# Side-chain replacements in a minibinder against a Vibrio TusA family protein

The target is a sulfurtransferase TusA family protein from Vibrio.

Target sequence: MELNLQAYRCPSAMTQARLAITMAHSSNESLWLHSIEPMLEHHIKAYLASEYPNATLTVFMAKEITEAMQDEWLSDDSLFDEDDLDGATVQCLYCISCR

Starting minibinder sequence: SYELRMTVRVLKKNLPILEQLARKLEEVEGATIEIGVEDDPKSPLFYTANIAIYAASKGRVKLVKRIIDNFVNMMNEGVQ

Predicted starting complex, target first:
């Protein structure tokens, strides 16, 4: 199960993440999340500790957001606003295992 | 207020999840979301969901639609 959240900041990113975690848990699947939201890892850890304490969160990849990456993302006005990149310095791939 | 309409296919078993997403989006994004369903003509396992989104700005209705599209695409991944 894979969900791309790169074009979303909190609270909308976490709204989607919560429901995706619930689906992955009920389906006994791993969930892969793509994100640039710096607070998302903290919010997911808190949610898992409360609702799914046996689940694990792994940061599979983290890389610095470059100016070239920002320019590429902003080239599509319908997906990213300049404000969506505000405070975002790292692009992450998370894996949530509910097993 | 602004209005945007969209149509998605959703597995019947996943309709409660789509409803939960809609209710949370109403709370978090300040939208009103109406979902009408009918049987999908191509498969008995699916609904066709007709969704109306109402919000105070064009940006808000577009954001809600984009969230619903992104989440439904994930739910339908690997399903025919």
């Amino acid at each position: 199960m894979e969900l791309n959240l790169q074009a979303y900041r909190c609270p909308s990113a976490m709204t989607q993440a919560r429901l995706a975690i619930t689906m992955a848990h009920s389906s006994n699947e791993s969930l892969w999340l793509h994100s640039i939201e710096p607070m998302l890892e903290h919010h997911i850890k808190a949610y898992l500790a409360s609702e799914y304490p046996n689940a694990t969160l792994t940061v599979f990849m983290a890389k610095e957001i470059t100016e070239a990456m920002q320019d590429e993302w902003l080239s599509d006005d319908s997906l990213f606003d300049e404000d969506d990149l505000d405070g975002a310095t790292v692009q992450c791939l998370y894996c949530i295992s509910c097993r | 207020s602004y209005e945007l309409r969209m149509t998605v296919r959703v597995l019947k078993k996943n309709l409660p999840i789509l409803e939960q997403l809609a209710r949370k989006l109403e709370e978090v994004e300040g939208a009103t979301i109406e979902i009408g369903v009918e049987d999908d003509p191509k498969s008995p396992l699916f609904y066709t969901a007709n969704i109306a989104i109402y919000a105070a700005s064009k940006g808000r209705v577009k954001l809600v639609k984009r969230i619903i599209d992104n989440f439904v695409n994930m739910m339908n991944e690997g399903v025919q």

Every structure and effect described here comes from computational prediction, and no binding has been measured.

## R66I

Isoleucine in place of binder Arg66, in helix 2, is expected to reduce affinity. The arginine hydrogen-bonds to the backbone of target Ala7 and Leu79, lies against target Tyr8, and bonds to that tyrosine through its own backbone. The variant cannot be placed reliably, plausibly because a short hydrocarbon lacks arginine's reach and polar tip. The starting design remains the parent, the best design so far.

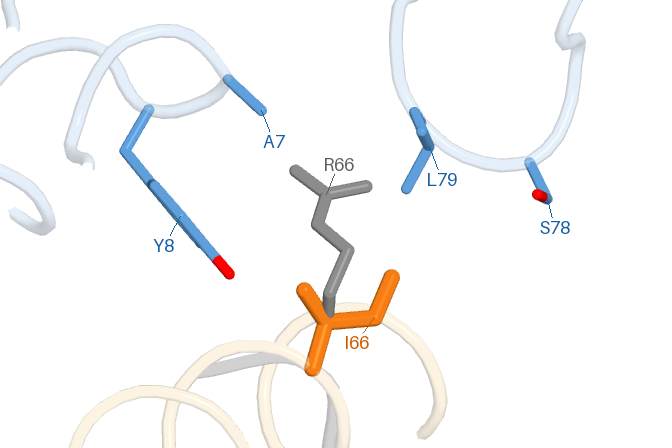
R66I laid onto the parent's pose, with the old side chain gray, the new one orange, and target Ala7, Tyr8, Ser78 and Leu79 blue. Here and below, any dashes link polar atoms that lie close in one sampled model; some don't hold up in repeat predictions, and the text doesn't count them.

## E77F

Predicted affinity is essentially unchanged by E77F. Binder Glu77 sits in a loop and only grazes target Glu2, while phenylalanine finds no lasting partner. Little is lost or gained, and the replacement is not kept.

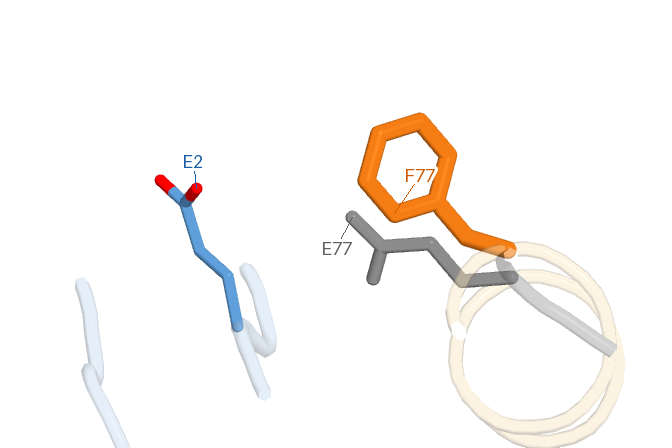
E77F beside target Glu2.

## R66L

Leucine at binder position 66 is expected to reduce affinity. It suits a helix better than isoleucine does, yet this variant also has no dependable pose. That points to the loss of arginine's hydrogen bonds, more than helix preference, as the likely cause.

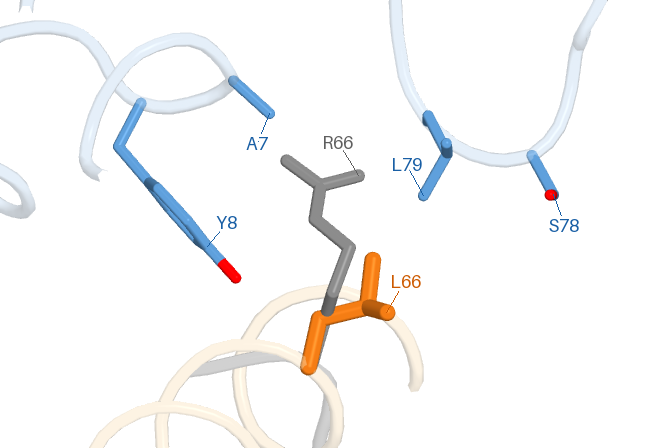
R66L laid onto the parent's pose, near target Ala7, Tyr8, Ser78 and Leu79.

## K24D

Exchanging binder Lys24, in helix 1, for aspartate is expected to enhance affinity greatly. Lysine rests on target Thr15 but brings its positive charge close to target Arg18. Aspartate only brushes target Thr15, Arg18 and Leu19, so the benefit probably comes from turning repulsion into attraction. This variant becomes the parent, and in it binder Arg66 also forms a salt bridge with target Asp84.

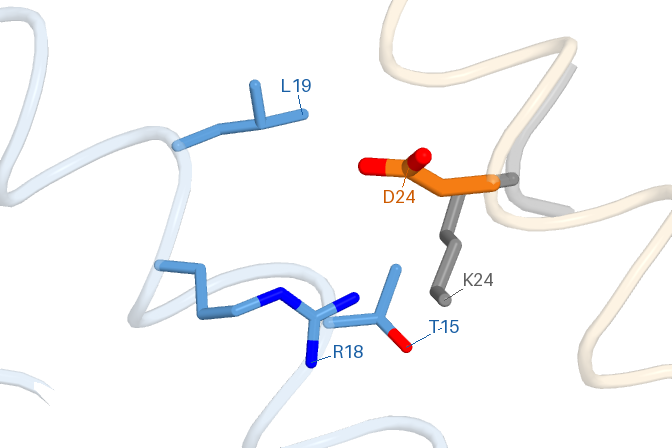
K24D with target Thr15, Arg18 and Leu19.

## R66F

Relative to the new parent, R66F is expected to reduce affinity sharply. A phenyl ring could in principle lie against target Tyr8, but it cannot reproduce arginine's side-chain hydrogen bonds or its pairing with target Asp84. No reliable binding arrangement emerges.

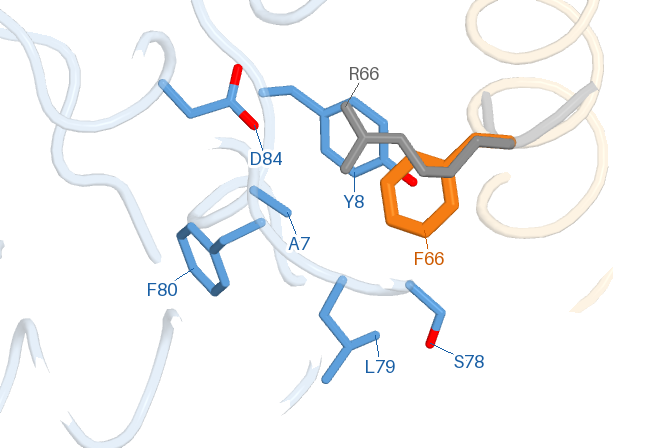
R66F laid onto the parent's pose, near target Ala7, Tyr8, Leu79 and Asp84.

## R66Q

A large reduction in affinity is predicted for R66Q. Binder Gln66 keeps the backbone hydrogen bond to target Tyr8 and bonds to the backbone of target Ser78, while binder Leu63 settles against the tyrosine. However, the links to target Ala7, Leu79 and Asp84 disappear. Polarity alone seems insufficient without arginine's length and charge.

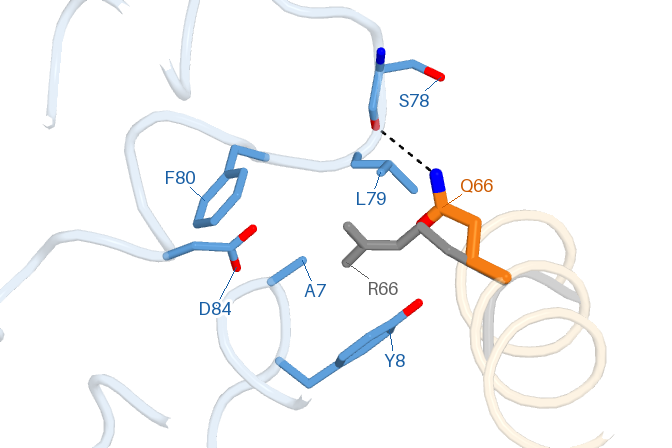
R66Q among target Ala7, Tyr8, Ser78, Leu79 and Asp84.

## M75R

Arginine at binder position 75, in helix 2, is expected to reduce affinity markedly. The parent's methionine makes a nonpolar contact with target Met23, whereas the variant's placement is uncertain. A charged group is probably a poor partner for this hydrophobic surface.

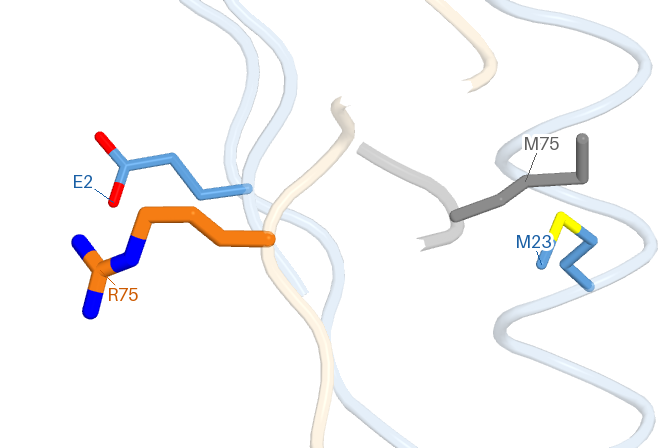
M75R laid onto the parent's pose, near target Glu2 and Met23.

## E29M

The helix 1 replacement E29M is expected to reduce affinity substantially. Binder Glu29 skims target Pro11 and Ser12, and methionine skims only the serine. Elsewhere, binder Leu63 gains contact with target Tyr8, and binder Arg66 loses its salt bridge to target Asp84. That loss may contribute, but the local contacts do not explain so large an effect.

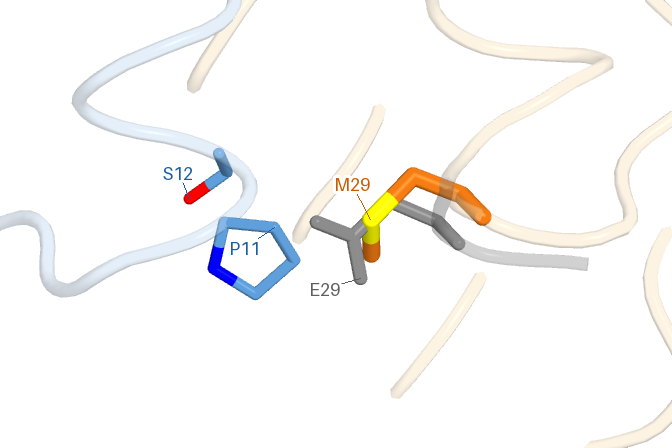
E29M beside target Pro11 and Ser12.

## N70E

Predicted affinity falls steeply with N70E. Binder Asn70, in helix 2, hydrogen-bonds to target Gln16 and the backbone of target Asn4 while resting on target Tyr8. Glutamate still lies against the tyrosine and bonds to it, but loses both original bonds, perhaps because a carboxylate cannot donate hydrogen bonds as an amide can.

The disturbance spreads: binder Arg66 lets go of target Ala7 and Tyr8 and bonds to the backbone of target Ser78, while binder Leu63 meets the tyrosine.

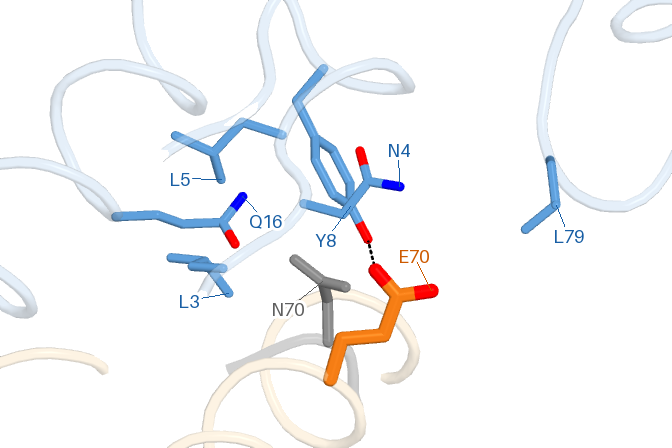
N70E with target Asn4, Tyr8, Gln16 and their neighbors.

## L63F

L63F is expected to leave affinity about where it is. Binder Leu63, in helix 2, has no consistent contact in the parent, whereas phenylalanine reaches target Tyr8 and Ser12. The ring fits but brings no evident advantage, so leucine stays.

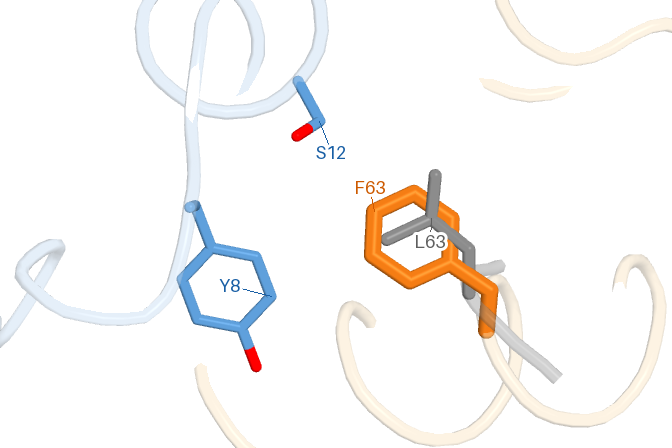
L63F beside target Tyr8 and Ser12.

## E29V

Valine at binder position 29 is expected to reduce affinity greatly. Glutamate's contact with target Pro11 and Ser12 is slight, yet the variant has no trustworthy pose. Since methionine also fares badly, the charge or polarity of Glu29 may matter in a way that direct contacts do not reveal.

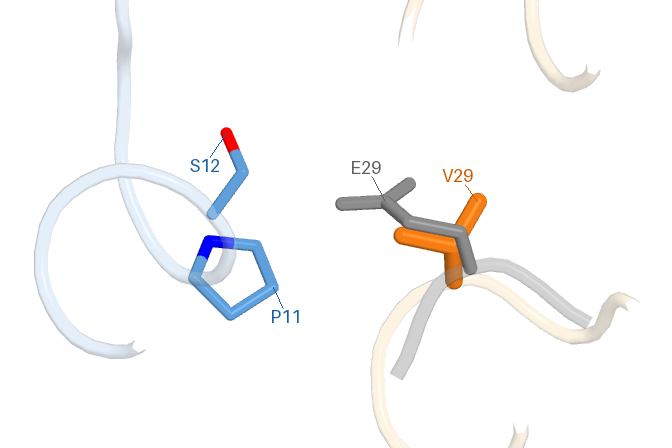
E29V beside target Pro11 and Ser12.

## V28E

No appreciable change in affinity is predicted for V28E. Binder Val28, in helix 1, sits against target Pro11. Glutamate instead lies along target Thr15, hydrogen-bonds to it and forms a salt bridge with target Arg18. These gains may only offset the lost nonpolar contact and the cost of drawing a charge out of water. The parent keeps valine.

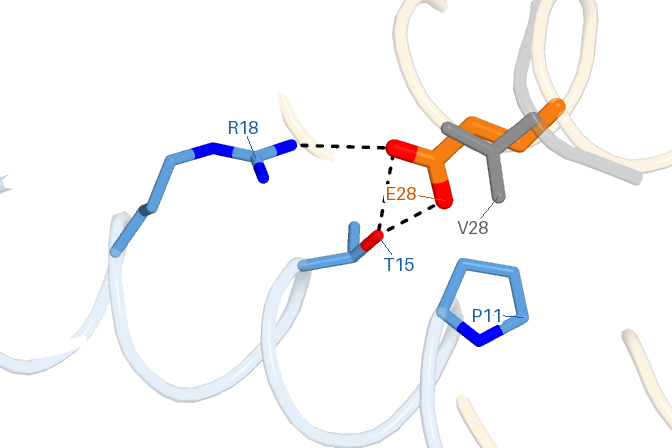
V28E with target Pro11, Thr15 and Arg18.

## N70H

Histidine in place of binder Asn70 is expected to reduce affinity. It preserves the bond to the backbone of target Asn4 and the contact with target Tyr8, but not the bond to target Gln16. Binder Met74 also parts from target Ala20. Retaining some of asparagine's network may explain why histidine costs less than glutamate.

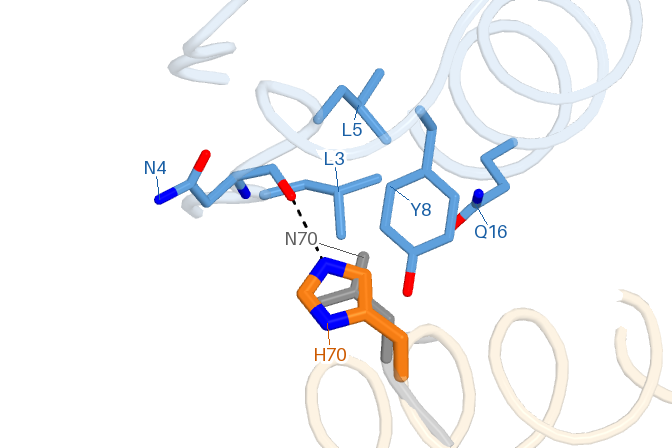
N70H with target Asn4, Tyr8, Gln16 and their neighbors.

## D24Q

D24Q is expected to reduce affinity considerably. Glutamine sits more firmly on target Leu19 than binder Asp24 does, but removes the negative charge near target Arg18. In addition, binder Arg66 loses its salt bridge, and binder Glu77 comes near the like-charged target Glu2. Taken with the lysine comparison, this suggests that charge matters more than packing at position 24.

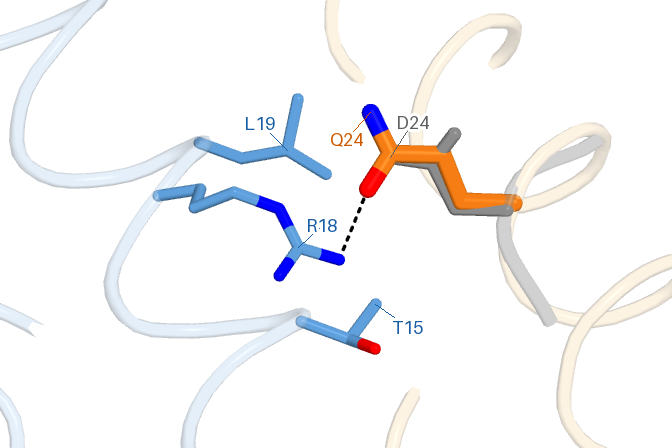
D24Q with target Thr15, Arg18 and Leu19.

## M74F

Phenylalanine at binder position 74, in helix 2, is expected to enhance affinity. Methionine touches target Met1, Leu3, Ala20 and Met23, a hydrophobic patch where strand meets helix. The ring keeps these partners and adds target Glu2 and Leu31, probably filling the space more completely with a less flexible side chain. The K24D/M74F variant becomes the parent.

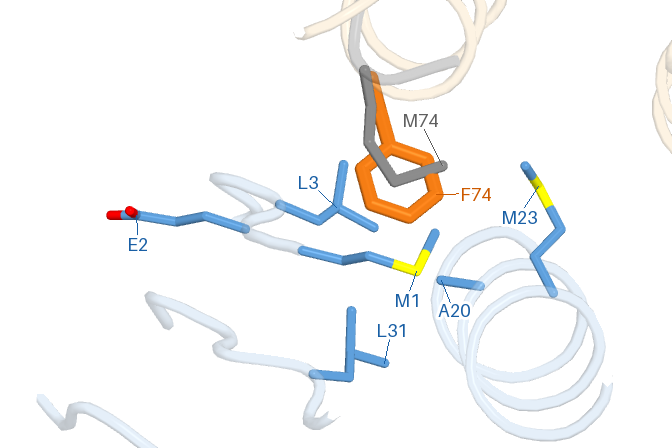
M74F among target Met1, Glu2, Leu3, Ala20, Met23 and Leu31.

## L21F

A large loss of affinity is predicted for L21F. Binder Leu21, in helix 1, leans on target Leu19. Phenylalanine extends to target Thr15 and Gln16 as well, but binder Phe71 loses touch with target Met23. The bulkier ring may crowd a region that is already well packed.

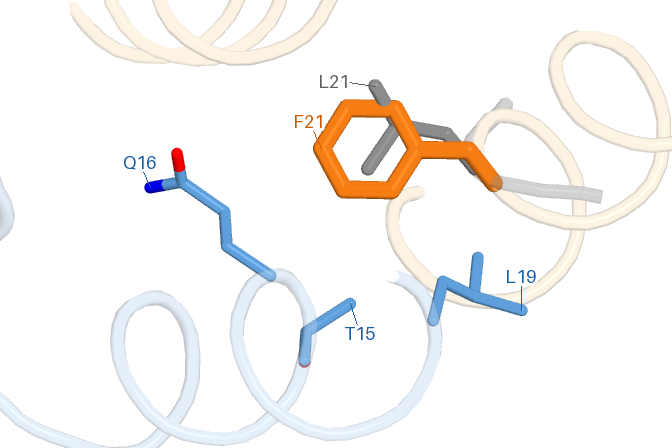
L21F with target Thr15, Gln16 and Leu19.

## F71R

Replacing binder Phe71 with arginine is expected to reduce affinity severely. From helix 2, the ring covers target Leu3, Gln16, Leu19, Ala20 and Met23. The variant has no well-defined placement, consistent with the cost of burying a charge in a mostly nonpolar site.

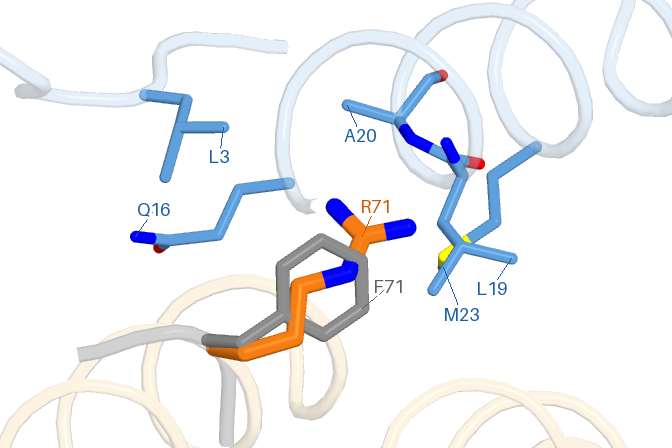
F71R laid onto the parent's pose, among target Leu3, Gln16, Leu19, Ala20 and Met23.

## I17Y

Predicted affinity holds roughly steady with I17Y. Binder Ile17, in helix 1, contacts target Met23. Tyrosine retains that contact, reaches target Leu19 and hydrogen-bonds to target Ser26. The new bond may merely replace one to water, and the replacement is not carried forward.

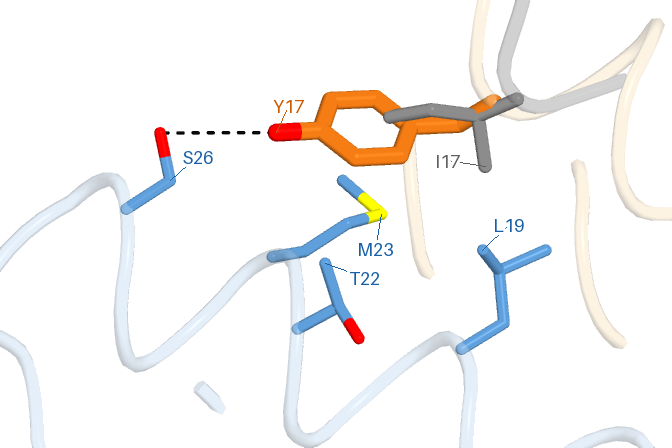
I17Y with target Leu19, Thr22, Met23 and Ser26.

## D69K

The charge reversal D69K is expected to have little effect on affinity. Although binder position 69 lies in helix 2, neither aspartate nor lysine engages the target consistently, which probably explains the indifference. The parent is unchanged.

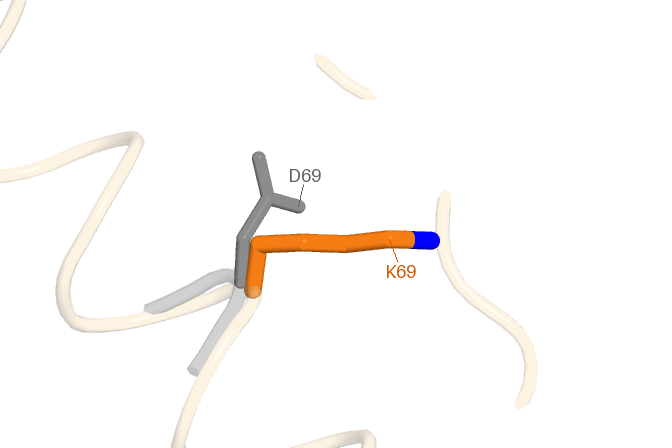
D69K, with no target residue close enough to be drawn.

## The final design and the target's preferences

The best design overall is K24D/M74F. Its interface is predicted with confidence, and its expected affinity is far higher than that of the starting design.

Final minibinder sequence: SYELRMTVRVLKKNLPILEQLARDLEEVEGATIEIGVEDDPKSPLFYTANIAIYAASKGRVKLVKRIIDNFVNFMNEGVQ

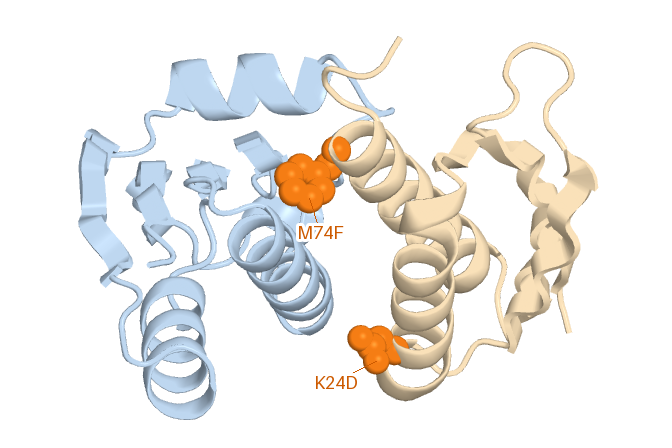
The whole final complex, with the target pale blue, the binder pale orange, and binder Asp24 and Phe74 side chains as orange spheres.

The predictions favor a binder whose helix 2 carries both a hydrophobic and a polar cluster. In the first, binder Phe71 and Phe74 lay aromatic rings over the patch around target Leu3, Ala20 and Met23, with nonpolar Met75 of the binder alongside. In the second, the long, positive Arg66 reaches the target's loop backbones and Asp84, while the small amide of Asn70 links target Asn4 and Gln16. Binder Ile67, never varied here, adds packing against target Tyr8, Ser12 and Gln16.

On binder helix 1, the predictions favor aspartate at 24 near target Arg18, leucine at 21 against target Leu19 and, for less clear reasons, glutamate at 29. Binder positions 17, 28, 63, 69 and 77 tolerate the replacements tried, but added contacts there bring no clear predicted gain. The changes to avoid in the binder are replacing Arg66 or Asn70, putting arginine at 71 or 75, enlarging Leu21 to a ring, and removing the negative charge at 24 or 29.